The target was AmpR, an HTH-type transcriptional activator from Enterobacteriaceae, in a sequence that may cover just one domain: MSKRLPPLNALRVFDAAARHLSFTRAAEELFVTQAAVSHQIKSLEDFLGLKLFRRRNRSLLLTEEGQSYFLDIKEIFFAINRRDA

The starting binder was an antibody Fv: VH: EVQLQESGAELVRPGTSVKMSCKAAGYTFPIYLMGWVKQRPGHGLEWIGDINLYNGNTNYNEKFKGKATLTADTSSSTAYMQLSSLTSEDSALYYCARGEISTPGLIDYWGQGTLVTVSA VL: DIVMTQSPASLSASVGETVTITCRASENIDDELTWYQQKQGKSPQLLVYNADYLAEGVPSRFSGSGSGTQFSLKINSLQPEDFGSYYCQHRYKYPLTFGTGTKLEIK

Numbering is sequential along each chain and follows no antibody scheme. Antibody residues and mutations carry VH or VL; all other residues belong to the target. The structures and binding outcomes described here were computed, not measured.

In the starting model, VH faced a helical surface that included A18, R19, E64, Q67, F70 and L71. VL lay against H20, S22 and R25 and the strand residues R54, R56, S59, L60 and L61. Each mutant was made from, and compared with, the best design so far, called the reference.

## Mutant 1: VH T103V, VL A55M

VH T103, in CDR-H3, rested against R19 and L21, while VL A55, in CDR-L2, had no stable contact. With valine and methionine in their places, predicted affinity was higher, and this mutant became the reference.

The valine kept the same partners and the methionine reached L61. VL D30 gained a salt bridge to R25, while VH I101 left F70. Both mutations put nonpolar surface beside a target leucine, a plausible benefit, but their contributions were not separated.

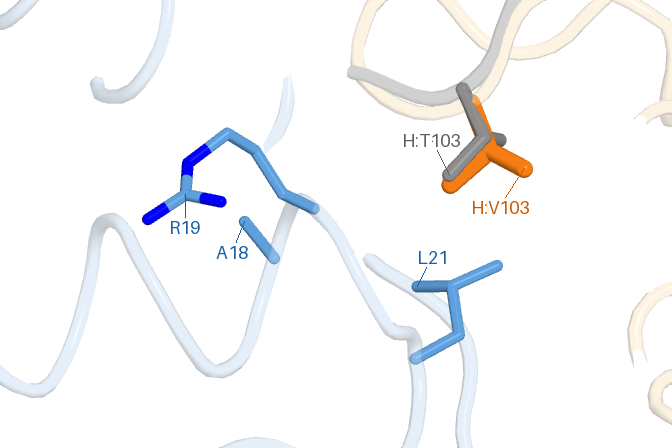
VH T103V near A18, R19 and L21, with the old side chain gray, the new one orange and target residues blue. Only one of the repeated predictions is pictured each time, with dashes for its possible hydrogen bonds; the text follows the consensus of the predictions, so the two can differ.

## Mutant 2: VH T28L, VH I31L, VL E56S

In CDR-H1, VH T28 hydrogen-bonded to E64, and VH I31 lay against E64, Q67 and L71. VL E56 formed a salt bridge with R56. The triple mutant was a far poorer predicted binder.

It could not be placed reliably on the target. Removing a hydroxyl, reshaping a branched side chain or losing a charge could each have been responsible.

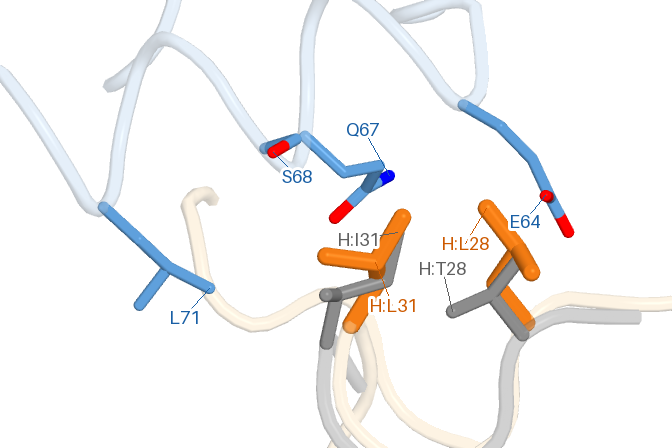
VH I31L and VH T28L overlaid on the reference pose, with E64, Q67, S68 and L71.

## Mutant 3: VH S102T

VH S102, in CDR-H3, hydrogen-bonded to the backbone of A18 and nestled against A18 and F70. Changing it to threonine was predicted to be very harmful.

No dependable binding mode emerged. Threonine retains the hydroxyl, so its extra methyl group may have crowded the site or disturbed the loop.

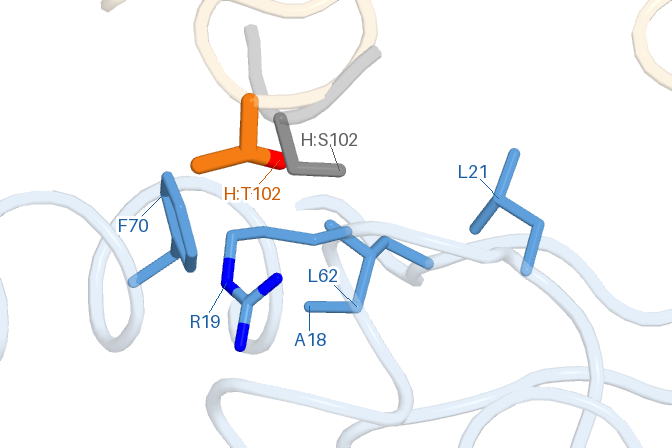
VH S102T overlaid on the reference pose, with A18, R19, L21, L62 and F70.

## Mutant 4: VH Y27F, VH T28W, VH S102N

VH Y27 only grazed E64, VH T28 hydrogen-bonded to it, and VH S102 sat against A18 and F70. Predicted affinity was much lower when all three were replaced.

The geometry of the complex was uncertain. Two small hydroxyl-bearing residues had given way to larger ones, and this mutant alone could not show which change mattered.

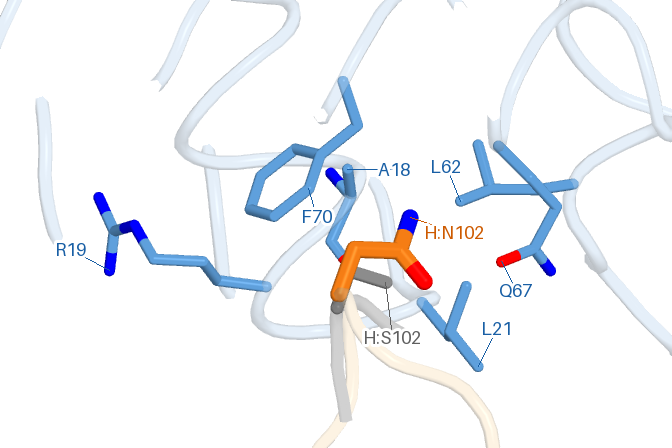
VH S102N overlaid on the reference pose, with A18, R19, L21, L62, Q67 and F70.

## Mutant 5: VH S102N

Here asparagine was introduced alone, in place of the serine bonded to the A18 backbone. The result was far inferior by the score.

Again there was no trustworthy placement. This mutation was sufficient to account for mutant 4, although that did not clear its companions. An amide can form hydrogen bonds, but it probably could not reproduce the compact geometry of serine.

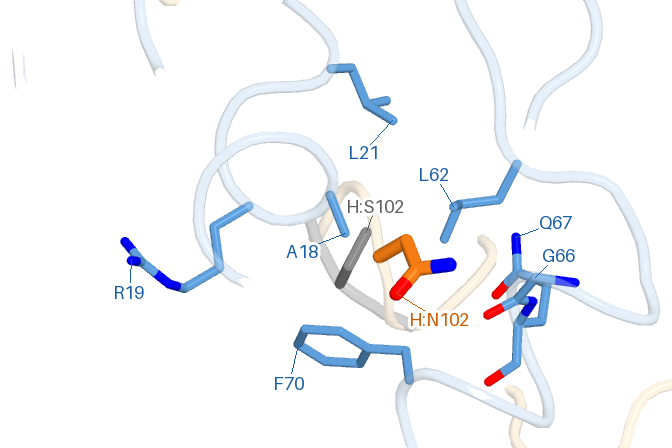
VH S102N overlaid on the reference pose, with A18, R19, L21, L62, G66, Q67 and F70.

## Mutant 6: VH Y32Q, VL Y53R

VH Y32 leaned on E64 and Q67, while VL Y53 hydrogen-bonded to S22 and touched S59. Together, the replacements made a much poorer predicted binder.

Its position on the target was unresolved. Both chains had lost an aromatic ring, and the new arginine might have been repelled by this arginine-rich surface.

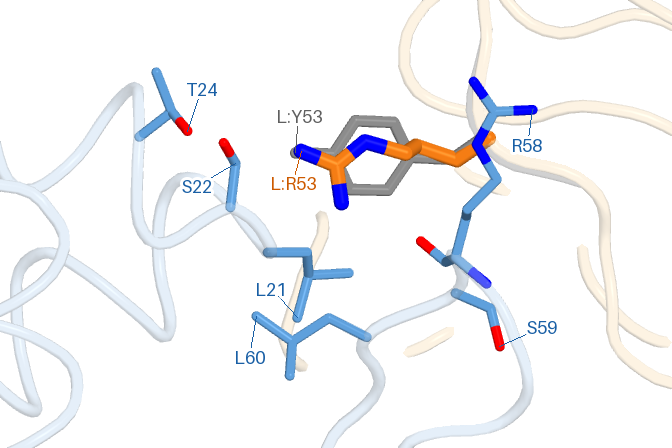
VL Y53R overlaid on the reference pose, with L21, S22, T24, R58, S59 and L60.

## Mutant 7: VL Y49V, VL E56D

The framework residue VL Y49 lay over S59 and L61 and hydrogen-bonded to the L60 backbone. VL E56 paired with R56. Shortening both side chains left predicted affinity far lower.

No convincing complex was obtained. Aspartate preserves the charge, whereas valine has neither the reach nor the hydroxyl of tyrosine, making VL Y49V the likelier cause.

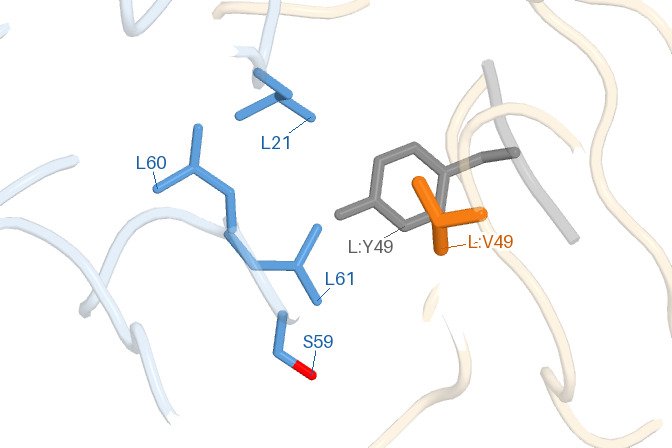
VL Y49V with L21, S59, L60 and L61.

## Mutant 8: VL E56D

The glutamate paired with R56 was now shortened on its own. This was predicted to be harmless but no improvement, so the reference stayed.

The aspartate formed salt bridges with R54 and R56 and a hydrogen bond to S59. Elsewhere, VL Y49 gained contact with L21, and VL D30 lost its bridge to R25. Either acid apparently suited the flexible arginines, which pointed further to VL Y49V in mutant 7.

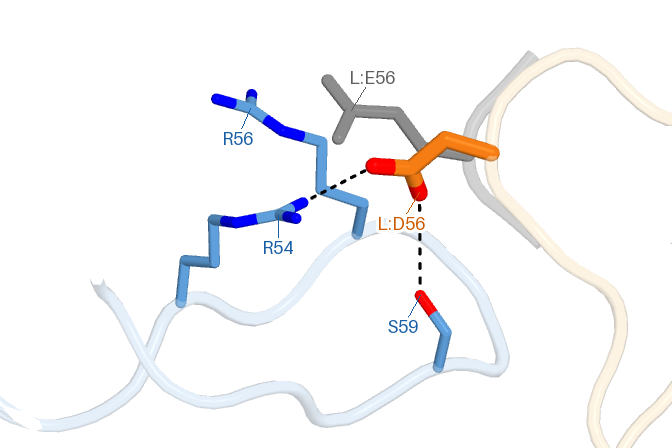
VL E56D with R54, R56 and S59.

## Mutant 9: VH Y32I, VH S102G, VL L54I

VH Y32 contacted E64 and Q67, VH S102 engaged A18 and F70, and VL L54 only brushed S59. The combination was predicted to be strongly harmful.

The binding mode was again uncertain. Glycine cannot crowd a site, but it lacks the hydroxyl and loosens the backbone. VH S102 may therefore have needed both small size and a hydrogen bond, though the other mutations confounded this test.

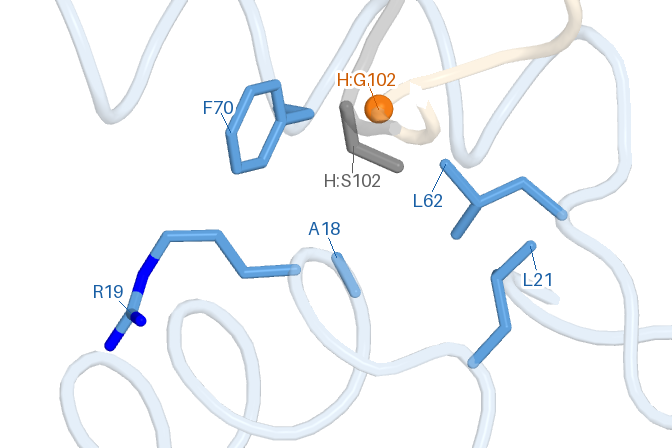
VH S102G overlaid on the reference pose, with A18, R19, L21, L62 and F70.

## Mutant 10: VL L54F

VL L54, in CDR-L2, made only glancing contact with S59. Phenylalanine here gave a far better predicted binder, which became the reference.

The new residue lay against R58, and their backbones formed a hydrogen bond. An aromatic face is a good partner for arginine, and it may also have settled the loop into a position suited to main-chain pairing.

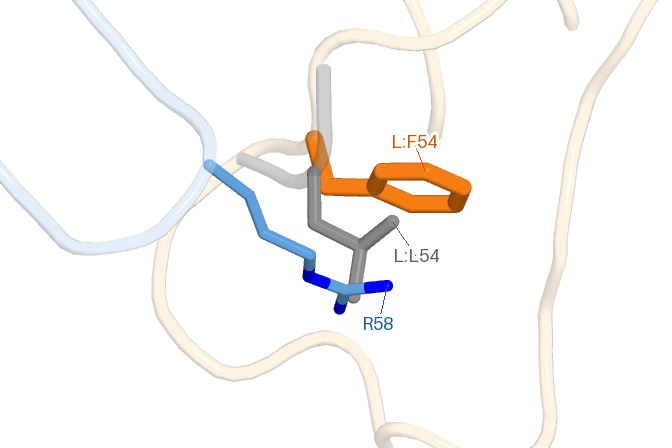
VL L54F with R58.

## Mutant 11: VH E100L

VH E100, in CDR-H3, hydrogen-bonded to Q67. With leucine there, the mutant was superior by the score and was carried forward.

The leucine hardly touched L21 and Q67. VH I31 also lost contact with E64, and VH I101 lost its backbone hydrogen bond to Q67, so the contacts did not explain the gain. Possibly the glutamate had cost more to strip of water than its hydrogen bond repaid.

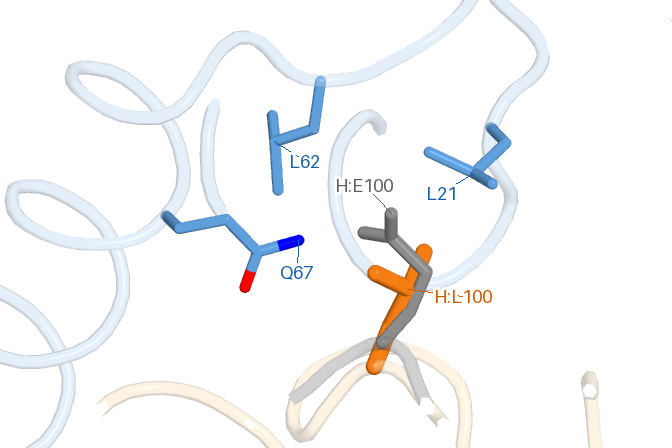
VH E100L with L21, L62 and Q67.

## Mutant 12: VL D31L

VL D31, in CDR-L1, lay against R25 and formed a salt bridge with it. Predicted affinity was essentially unchanged with leucine, and the reference was retained.

The leucine still touched R25, while VL F54 lost a backbone hydrogen bond to S59. Nonpolar contact may have offset the missing salt bridge, since ion pairs near solvent often contribute little.

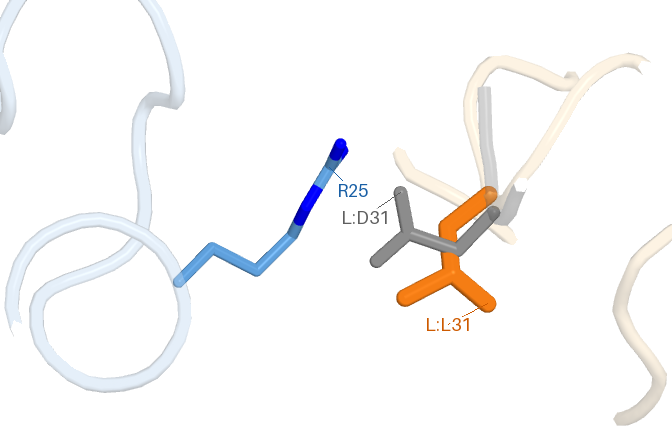
VL D31L with R25.

## Mutant 13: VL D30G

In the current reference, VL D30 had no persistent target contact. The glycine mutant was about equal by the score and was not adopted.

Glycine made no lasting contact either. The salt bridge from VL D30 to R25 had come and gone between models and was probably dispensable.

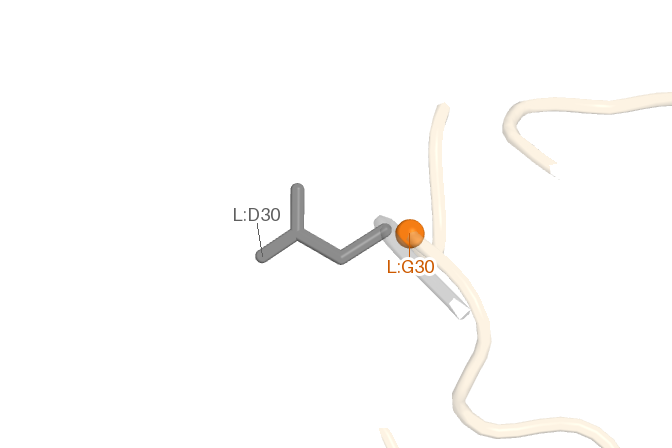
VL D30G, with no target residue close enough to be drawn.

## Mutant 14: VL D31L, VL E32D, VL R91Y

VL D31 paired with R25, VL E32 had no stable partner, and VL R91, in CDR-L3, skimmed R19 and H20. The triple mutant was a better predicted binder and became the reference.

VL L31 rested against R25, VL D32 took over the salt bridge, and VL Y91 made no steady contact. VL N50 gained hydrogen bonds to R25 and the L21 backbone, and VL Y53 reached L60, although VL F54 lost its bond to S59. Because VL D31L alone had been neutral, the gain probably required the relocated acid, the removal of a positive charge near R19, or both.

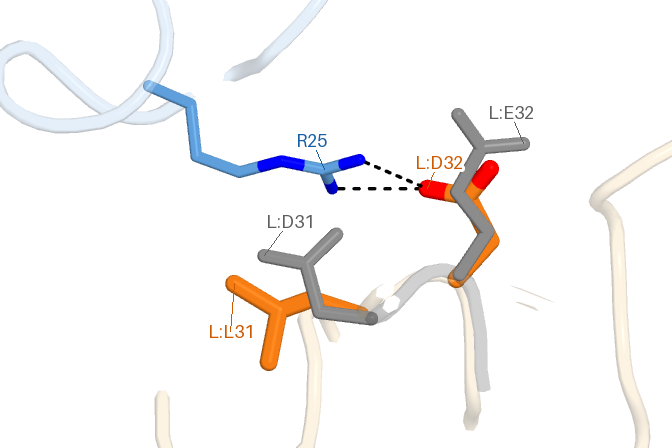
VL D31L and VL E32D with R25.

## Mutant 15: VL Y49I

VL Y49 contacted L21 and L61 and hydrogen-bonded to the L60 backbone. Isoleucine at this position was predicted to be very harmful.

Only the L21 contact survived. VL Y53 lost L60 and VL E56 lost R54, though VL F54 regained its bond to S59. As with valine earlier, a short branched side chain apparently could not reach the strand as tyrosine did.

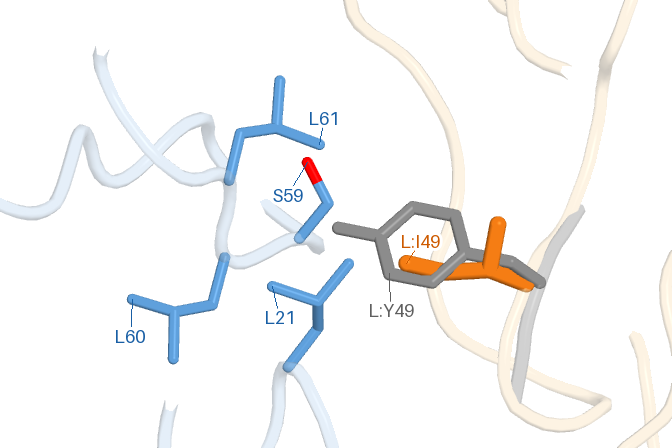
VL Y49I with L21, S59, L60 and L61.

## Mutant 16: VH I101P, VH V103L, VL D32F

VH I101 touched L71, VH V103 lay against R19 and L21, and VL D32 paired with R25. Replacing all three gave much lower predicted affinity.

The proline contacted Q67 and L71, the leucine kept only L21, and the phenylalanine found no stable partner. R25 lost both that salt bridge and its hydrogen bond from VL N50. New contacts from VH I31 to S68 and VL F54 to S59 evidently did not compensate. Proline may also have strained CDR-H3, but no mutation was tested alone.

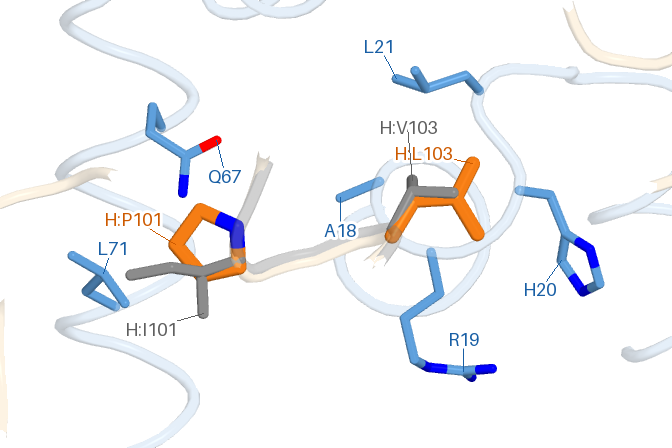
VH I101P and VH V103L with A18, R19, H20, L21, Q67 and L71.

## Mutant 17: VH Y27R, VL Y53T

VH Y27 was in marginal contact with E64. VL Y53 hydrogen-bonded to S22 and spanned S22, S59 and L60. By the score, the double mutant was far inferior.

The arginine made no lasting contact, and the threonine kept only S59. VH L100 moved against L21 and Q67, but VH T28 lost its backbone bond to E64, VL M55 left L61, and VL E56 lost R54. Removing the tyrosine ring was a likely cause, although both chains were disturbed.

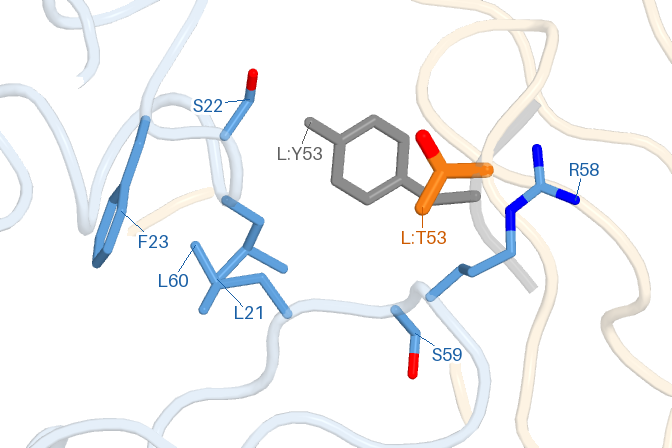
VL Y53T with L21, S22, F23, R58, S59 and L60.

## The resulting design

Mutant 14 was the best design overall: VH: EVQLQESGAELVRPGTSVKMSCKAAGYTFPIYLMGWVKQRPGHGLEWIGDINLYNGNTNYNEKFKGKATLTADTSSSTAYMQLSSLTSEDSALYYCARGLISVPGLIDYWGQGTLVTVSA VL: DIVMTQSPASLSASVGETVTITCRASENIDLDLTWYQQKQGKSPQLLVYNADYFMEGVPSRFSGSGSGTQFSLKINSLQPEDFGSYYCQHYYKYPLTFGTGTKLEIK

It carried VH E100L and VH T103V, together with VL D31L, VL E32D, VL L54F, VL A55M and VL R91Y. It was a far better predicted binder than the starting Fv, with a confidently modelled interface.

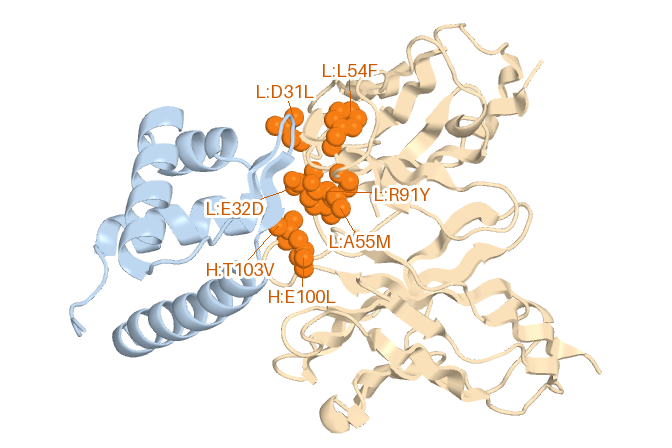
The final complex, with the target pale blue, the binder pale orange and the side chains that differ from the start as orange spheres.

## What the predictions favored

Along the target's strand and adjoining loop, the predictions favored aromatic residues: VL Y49 reaching the L60 backbone, VL Y53 bridging S22 and L60, and VL F54 against R58. The backbones of VL V58, VL P59 and VL F62 also hydrogen-bonded to R58. The preferred design placed VL M55 on L61, an acid at VL 56 beside R54 and R56, and VL D32 and VL N50 at R25.

On the helical face, the predictions favored serine at VH 102, between A18 and F70, and nonpolar residues at VH 100 and VH 103. VH T28 held E64, while VH I31, VH Y32, VH Y54 and VH I101 covered Q67 and L71, although these were never varied singly.

The clearest changes to avoid were enlarging VH S102 and shortening VL Y49. Replacing VL Y53, VH Y32 or VH T28 was also disfavored, but only in combinations. VL 30 and VL 31 each tolerated the loss of an acid.